The starting design is an antibody Fv set against the ribosomal protein S18 acetylase RimI from Mucilaginibacter.

Target: MKSSNLYIRPFNEADRDKLKEIYLLCRIQVFYWIDSLLFTLNDFDAHTRDEDIWVAECDGGVVGFMAVWSPDAFIHHLYIDAAHRGKGIGKALLALAKQTYPSPLSLKCLVKNEAALQFYRALGWDVAEEGSDALGDYFLMKSK

Starting design: VH: EVQLVQSGAEVKKPGASVKVSCKASGYTYKYASVYWVRQAPGQGLEWIGEIYTVVGRKNFNEKFKSRATLTVDTSTSTAYLELSSLRSEDTAVYYCARSEEELYWGQGTLVTVSS VL: DIQMTQSPSSLSASVGDRVTITCKASQNIYSNLAWFQQKPGKAPKGLIYSASTLHSGVPSRFSGSGSGTDFTLTISSLQPEDFATYYCQQFYNGLRTFGQGTKVEIK

In silico complex, binder last:
């Protein structure tokens, strides 16, 4: 199978339903220690309010997104559809964030989300602080 | 409103298998997780395992992991629990529960295992 | 494995009484605790999830509190229809564990 063409662009209202689905299904899959009852399709709208949303497309299909709280250069959400992980899409979204927002960027990574932690460390992100919230213990991580 | 309708009571001999169905009316199991609980006569609730319909993840109580099979047929909105190598201790009412925004329960299925 | 211990195992109370049931987890489960009501011969019914959030349609006399390892279900004014067995359930680490149940009997 030929490699997919990756295109990153700003959010369009036509993306909303697909992004709501991606957000829901990724959270159910990733946060296996949290009862899925807590996750709804409408969480996307509530949790991305007033944020910059960047959409990743592969072969004309929406496959992921990044939501940034621009005042703090804070990456609030970064989710890639499960079928498209491991193809550098998350790295490409982070590269766009590095070019678009002031350094350092920051994000929270839940301690139990070991795959995400390995991903950010491999890209040179460092743990700056630790904390806890309703989803569990987290690391506040900063980019270079 | 979603209702969960389970298959009828079963009587089985030791060593047999049973397959209990749980059909959702009015909705598909697109985003739901479905979990199964049993209750032996006069006893408390015991979680068996859980299946997530779209993501495909399954989690089991270790006690049942070798004997329980969980499946979902999304085209019929039906979840299944199959429990093999039945013993008299498996006599219980088996409940399904669907977790998607709201929690819904089936009416229960009595499975009796006797010689 | 996370164990859940309920107290008391049973209690008798009168209509109008305040009833308190506790549940203790063997380790930190944050707020990942649910409460269920079960009447004889019936399926369980969800009352509370996330330690303190009432399910839709549950009367406001029911409340939940706690986090970490110690959790409480309170019925502020017991009603005749509240005669039932109550269970807590944790969901953490992708596994579910019920407490042993608390039977509430009306005097």
């Amino acid at each position: 199978m030929k490699s997919s063409n990756l295109y990153i662009r700003p959010f369009n209202e036509a993306d909303r339903d697909k992004l709501k689905e991606i957000y829901l299904l990724c959270r159910i899959q990733v946060f296996y220690w949290i009862d899925s009852l807590l996750f709804t399709l409408n969480d996307f709208d509530a949790h991305t309010r007033d944020e910059d949303i960047w959409v990743a497309e592969c072969d004309g299909g929406v496959v992921g997104f990044m939501a940034v709280w621009s005042p703090d250069a804070f990456i609030h959400h970064l989710y890639i559809d499960a079928a498209h992980r491991g193809k550098g899409i998350g790295k490409a979204l982070l590269a766009l964030a590095k070019q678009t927002y002031p350094s350092p960027l920051s994000l929270k990574c839940l301690v139990k989300n070991e795959a995400a932690l390995q991903f950010y460390r491999a890209l040179g992100w460092d743990v700056a602080e630790e904390g806890s919230d309703a989803l569990g213990d987290y690391f506040l991580m900063k980019s270079k | 409103e979603v209702q969960l309708v389970q298959s009828g009571a079963e009587v089985k001999k030791p060593g047999a298998s049973v397959k209990v169905s749980c059909k959702a009316s009015g909705y598909t199991y697109k985003y739901a997780s479905v979990y199964w609980v049993r209750q032996a006569p006069g006893q408390g609730l015991e979680w068996i395992g859980e299946i997530y319909t779209v993501v495909g993840r399954k989690n089991f109580n270790e006690k049942f992991k070798s004997r329980a099979t969980l499946t979902v047929d999304t085209s019929t909105s039906t979840a299944y629990l199959e429990l093999s190598s039945l013993r008299s201790e498996d006599t219980a009412v088996y409940y399904c529960a669907r977790s998607e925004e709201e929690l819904y329960w089936g009416q229960g299925t009595l499975v009796t295992v006797s010689s | 494995d996370i164990q859940m211990t309920q107290s008391p195992s049973s209690l008798s109370a009168s209509v109008g009484d305040r009833v308190t049931i506790t549940c203790k987890a063997s380790q930190n489960i944050y707020s990942n605790l649910a409460w269920f009501q079960q009447k004889p011969g019936k399926a369980p019914k969800g009352l509370i999830y996330s330690a303190s959030t009432l399910h839709s349609g549950v009367p406001s006399r029911f409340s939940g509190s706690g986090s970490g390892t110690d959790f409480t279900l309170t019925i502020s004014s017991l009603q005749p229809e509240d005669f039932a067995t109550y269970y807590c359930q944790q969901f953490y680490n992708g596994l579910r564990t019920f407490g042993q149940g608390t039977k509430v009997e009306i005097k």

Nothing here was measured: the structures and all effects on binding are computed. Numbering is sequential along each chain, and residues not marked heavy or light belong to the target.

The heavy chain covers the target helix spanning E21 to Q29. The light chain meets the stretch from W33 to L38, where light R96 pairs with D35, and also reaches K112, G136 and D137. Each design is built on the best so far, called the reference.

## Design 1: heavy 31

The mutation is heavy Y31->N, in CDR-H1. The tyrosine hydrogen-bonds to E21 and lies against E21, L24, L25 and L41. Applied to this binder, it is predicted to yield a looser one. The variant cannot be placed reliably, but asparagine is probably too short and polar to cover the leucines.

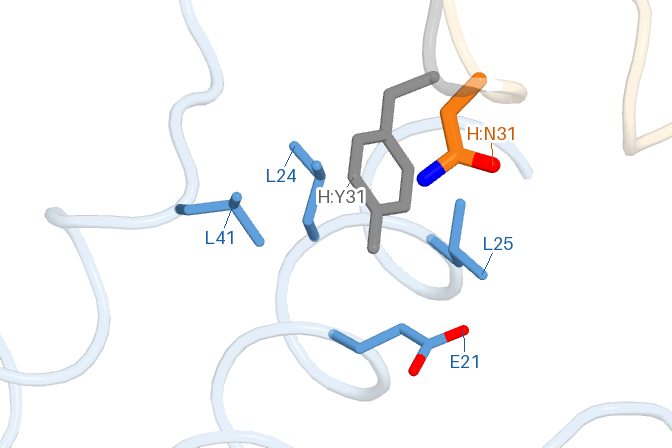
Heavy Y31->N beside target E21, L24, L25 and L41, with the old side chain gray, the new one orange and the target blue. Here and below, any dashes link polar atoms that lie close in one sampled model; only those that persist from model to model count as bonds in the text.

## Design 2: heavy 101 and 102, light 30

Heavy E101->Q and heavy E102->L neutralize CDR-H3 residues that rest on T40 and graze L37, respectively. Light Y30->R replaces a ring that lies on G136 and D137 and hydrogen-bonds to the latter. Judged against the reference, the modelled hold is far looser. No dependable pose emerges, so there is no evidence that arginine pairs with D137, and no single mutation can be blamed.

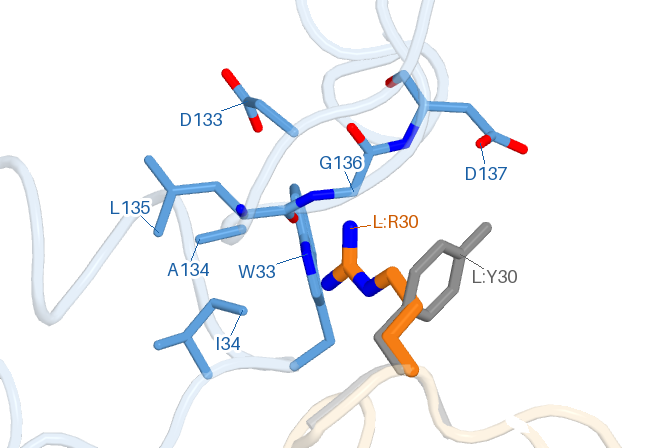
Light Y30->R, overlaid on the reference pose, near target G136 and D137.

## Design 3: heavy 52 and 103, light 49

Here heavy Y52->K comes with heavy L103->F and light Y49->W. Heavy Y52 contacts I28 and S36, heavy L103 brushes L37, and light Y49, a framework residue, covers L37 and L38. This binder should bind much less avidly than the reference. Its placement is uncertain; a charge beside I28 or crowding around L37 could be responsible.

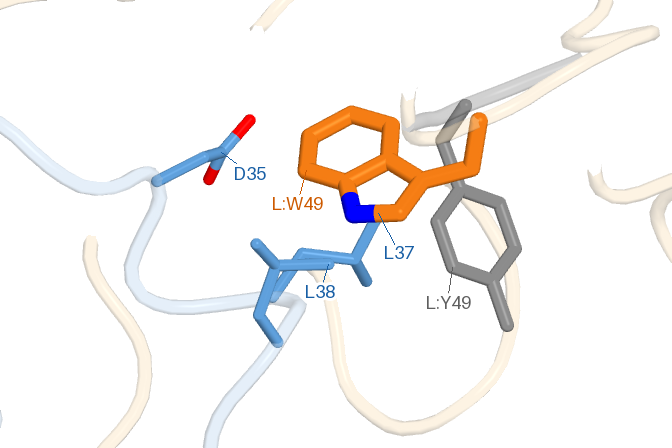
Light Y49->W, overlaid near target D35, L37 and L38.

## Design 4: heavy 31 and 57, light 30

Heavy Y31->E and light Y30->W replace the tyrosines on the leucine patch and at D137. Heavy R57->L removes an arginine that leans on Y32 and hydrogen-bonds to the backbone of I28 and Q29. The binder is expected to show a large loss in affinity. Its contacts are unresolved, though leucine's side chain cannot donate those bonds, and glutamate seems a poor neighbour for E21.

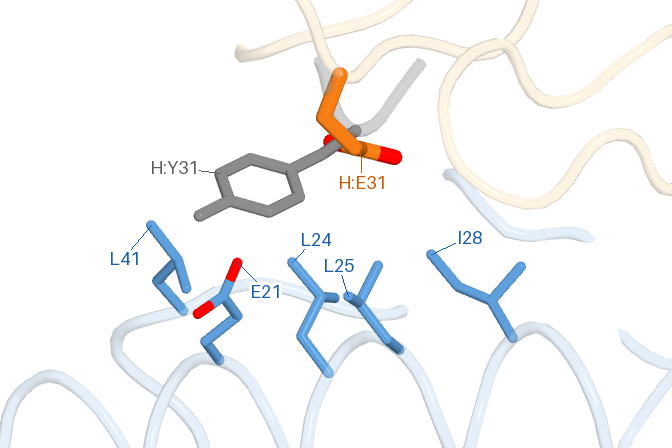
Heavy Y31->E, overlaid among target E21, L24, L25 and L41.

## Design 5: heavy 57 and 99, light 96

Heavy R57->H shortens that same arginine, heavy S99->A trims a residue skimming D35 and L37, and light R96->E reverses the charge paired with D35. Predicted affinity is sharply reduced, with no trustworthy pose. Repulsion from D35 is a plausible cause, but histidine may also fall short of the target backbone.

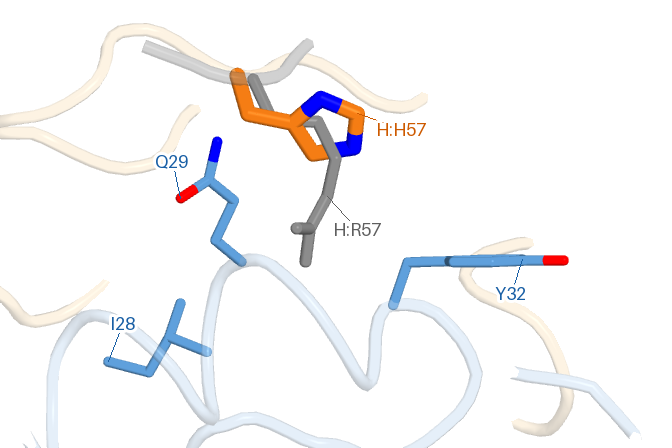
Heavy R57->H, overlaid beside target I28, Q29 and Y32.

## Design 6: light 94

Light G94->S adds a side chain where CDR-L3 just reaches Y32 and W33. With it, computed affinity decreases. The variant has no settled pose, and such faint contacts explain little. The loop may need glycine's small size or backbone freedom.

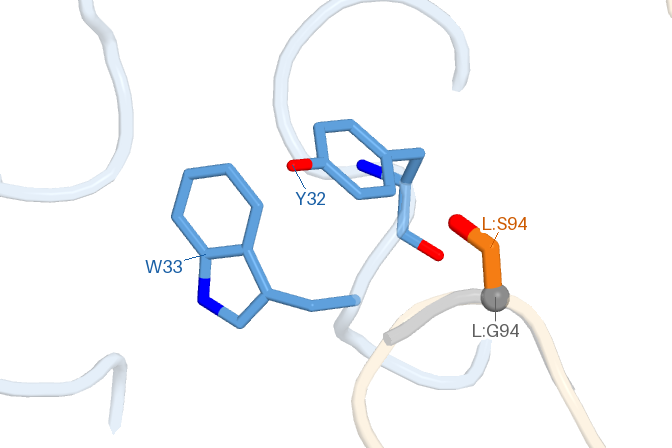
Light G94->S, overlaid next to target Y32 and W33.

## Design 7: heavy 31, light 96

Heavy Y31->T and light R96->S put small hydroxyl residues in place of the ring on the leucine patch and the salt bridge to D35. Together they are predicted to yield a much looser binder. The geometry is uncertain, but presumably neither can reach as far as its predecessor.

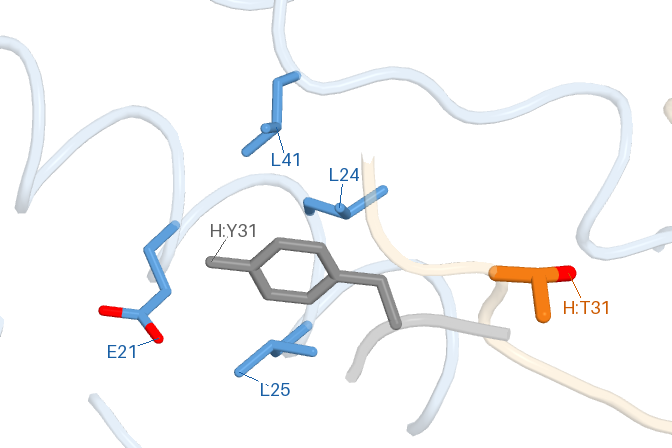
Heavy Y31->T, overlaid facing target E21, L24, L25 and L41.

## Design 8: light 32, 50 and 94

Light N32->M, light S50->I and light G94->F enlarge three marginal contacts: with W33 and L38, with L38, and with Y32 and W33, respectively. Against the reference, the predicted hold is far weaker. No clear pose results; these sites may lack room for so much hydrophobic bulk.

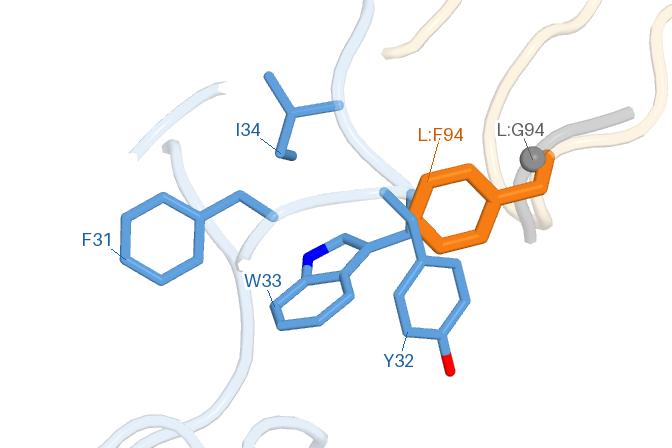
Light G94->F, overlaid by target F31, Y32, W33 and I34.

## Design 9: heavy 31 and 101, light 30

Heavy Y31->L and light Y30->L replace the tyrosines bonded to E21 and D137, while heavy E101->D shortens the residue on T40. This binder is expected to bind far less avidly than the reference. It cannot be positioned with confidence. Hydrophobicity alone may not substitute for a ring and hydroxyl, although the aspartate could contribute too.

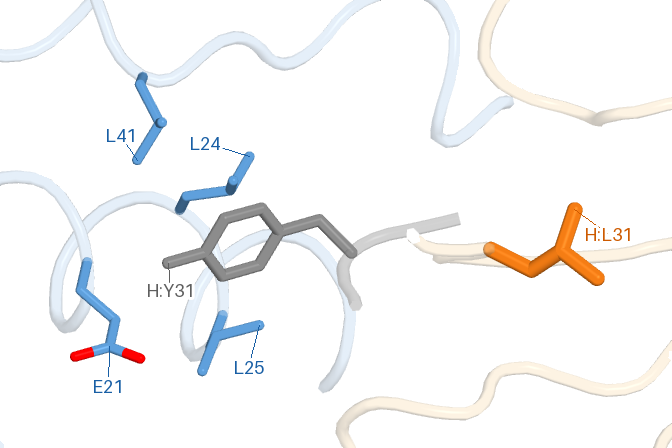
Heavy Y31->L, overlaid against target E21, L24, L25 and L41.

## Design 10: light 32

Light N32->F changes only the asparagine at the edge of W33 and L38. The prediction is a large loss in affinity. Without a reliable pose the reason is a guess, but a rigid, nonpolar ring may fit this spot badly.

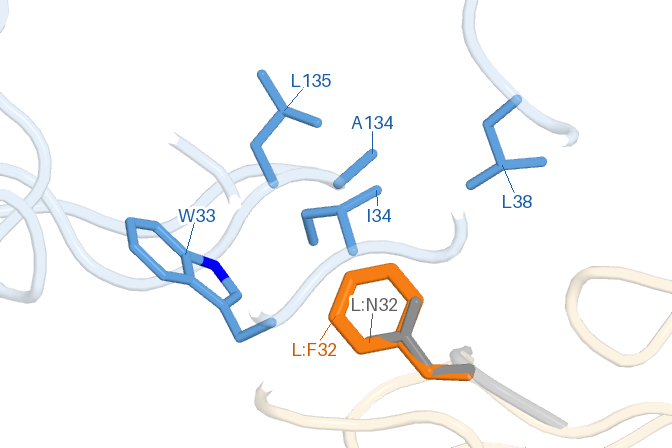
Light N32->F, overlaid among target W33, I34, L38 and A134.

## Design 11: light 92

Light Y92->W enlarges a CDR-L3 ring that rests on W33. Predicted affinity is improved, and this becomes the reference. Tryptophan keeps the W33 contact, and its broader face probably buries more surface there.

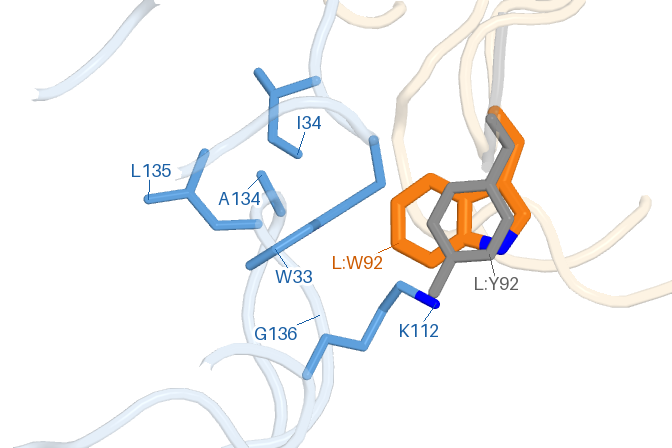
Light Y92->W with target W33, I34, K112, L135 and G136.

## Design 12: light 92

Light W92->A cuts the new ring on W33 back to a methyl group. Modelled affinity falls steeply, and the pose becomes uncertain. Taken with the preceding design, this suggests that aromatic surface matters here.

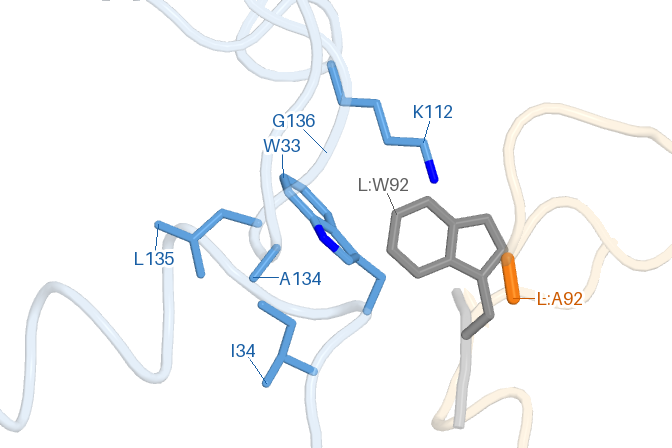
Light W92->A with target W33, I34, K112, L135 and G136.

## Design 13: light 91

Light F91->Y adds a hydroxyl to a ring that, in the reference, sits against W33, I34 and D35. It is predicted to yield a far looser binder. No convincing placement is found; the hydroxyl may be crowded, or buried without a partner.

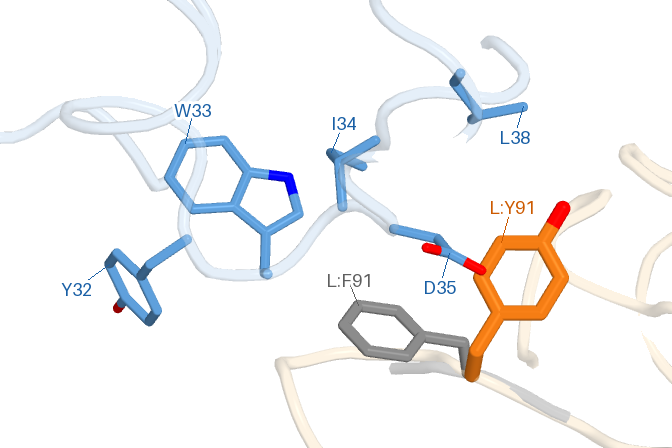
Light F91->Y, overlaid beside target W33, I34 and D35.

## Design 14: heavy 29 and 30, light 32

The mutations are heavy Y29->L, heavy K30->R and light N32->M. Heavy Y29 has no consistent target contact, heavy K30 forms a salt bridge with E21, and light N32 now grazes I34, L38 and A134. Compared with the reference, the computed hold is much looser, and the pose is ill defined. Methionine also appears in design 8, but never alone, so a disturbed CDR-H1 is also plausible.

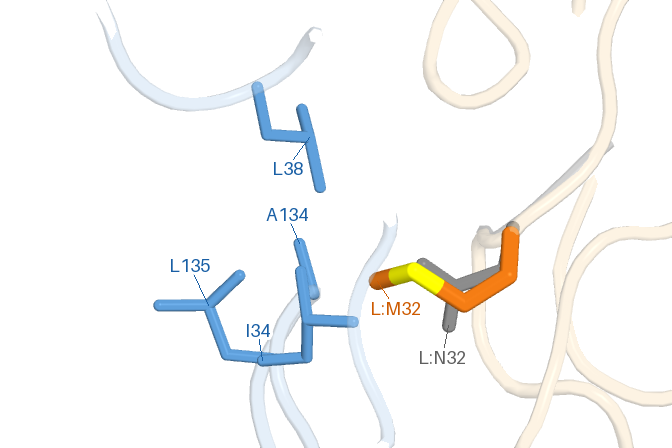
Light N32->M near target I34, L38, A134 and L135.

## Design 15: heavy 100, light 93 and 95

Heavy E100->D and light L95->K alter residues with no lasting target contact. Light N93->D changes one that hydrogen-bonds to K112 and, backbone to backbone, to W33. This binder should, by prediction, bind more avidly than the reference, and all three mutations carry forward.

Light D93 keeps the backbone bond and now makes a salt bridge with K112, while the other two still make no steady contact. The charge pair is the likeliest source of the gain, though it is not tested alone.

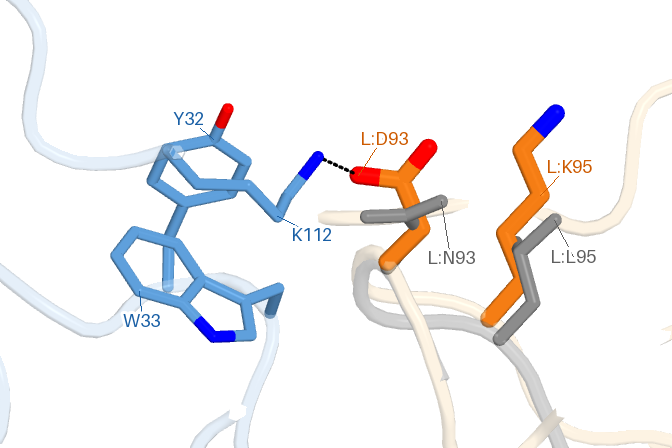
Light N93->D and light L95->K with target Y32, W33 and K112.

## Design 16: heavy 53, light 32

Heavy T53->P changes a CDR-H2 residue without a stable target contact, and light N32->Q lengthens the amide grazing I34, L38 and A134. The binder shows a predicted gain in affinity over the reference, and both mutations are kept.

Light Q32 lies against I34 and hydrogen-bonds to the D35 backbone, while light D93 loses its backbone bond to W33. Glutamine seems to combine reach with a polar tip that methionine and phenylalanine lack. Proline might also help by stiffening its loop, and the two effects cannot be separated.

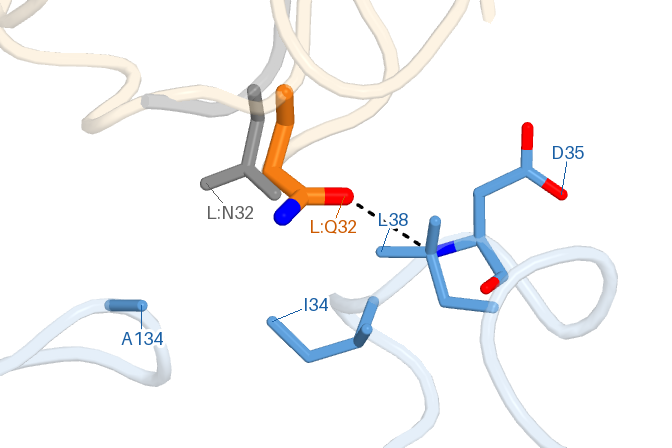
Light N32->Q with target I34, D35, L38 and A134.

## The final design and what the target wants

Design 16 is the best overall, predicted to bind far better than the start, with moderate confidence in its interface. It carries heavy T53->P, heavy E100->D, light N32->Q, light Y92->W, light N93->D and light L95->K.

Final design: VH: EVQLVQSGAEVKKPGASVKVSCKASGYTYKYASVYWVRQAPGQGLEWIGEIYPVVGRKNFNEKFKSRATLTVDTSTSTAYLELSSLRSEDTAVYYCARSDEELYWGQGTLVTVSS VL: DIQMTQSPSSLSASVGDRVTITCKASQNIYSQLAWFQQKPGKAPKGLIYSASTLHSGVPSRFSGSGSGTDFTLTISSLQPEDFATYYCQQFWDGKRTFGQGTKVEIK

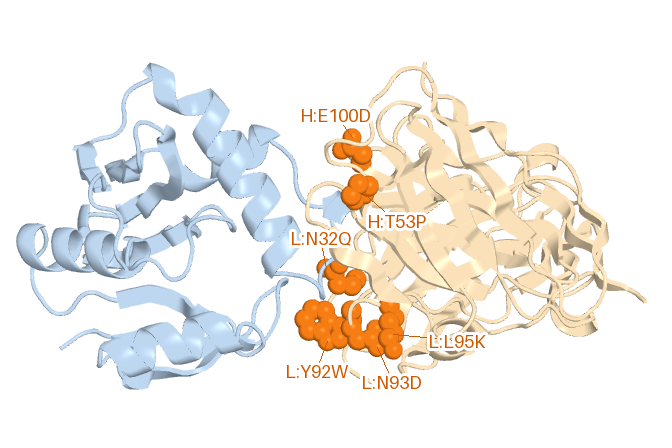
The final complex, with the target pale blue, the binder pale orange and side chains that differ from the start as orange spheres.

The predictions favor aromatic rings on two patches. Heavy Y31 covers L24, L25 and L41 while bonding to E21. Light F91 and light W92 share W33 and I34, with the tryptophan also reaching K112, L135 and G136.

Around these, they favor matched polar partners: heavy K30 for E21, light R96 for D35, light Y30 for D137, and heavy R57 and light Q32 for the target backbone. These preferences rest on contacts and combined mutations, so they are less certain. An acid at light 93 may suit K112, although that salt bridge is not among the final design's steady contacts.

The predictions argue against giving up the ring at heavy 31 or light 92, adding a hydroxyl at light 91, placing phenylalanine at light 32, or replacing the glycine at light 94.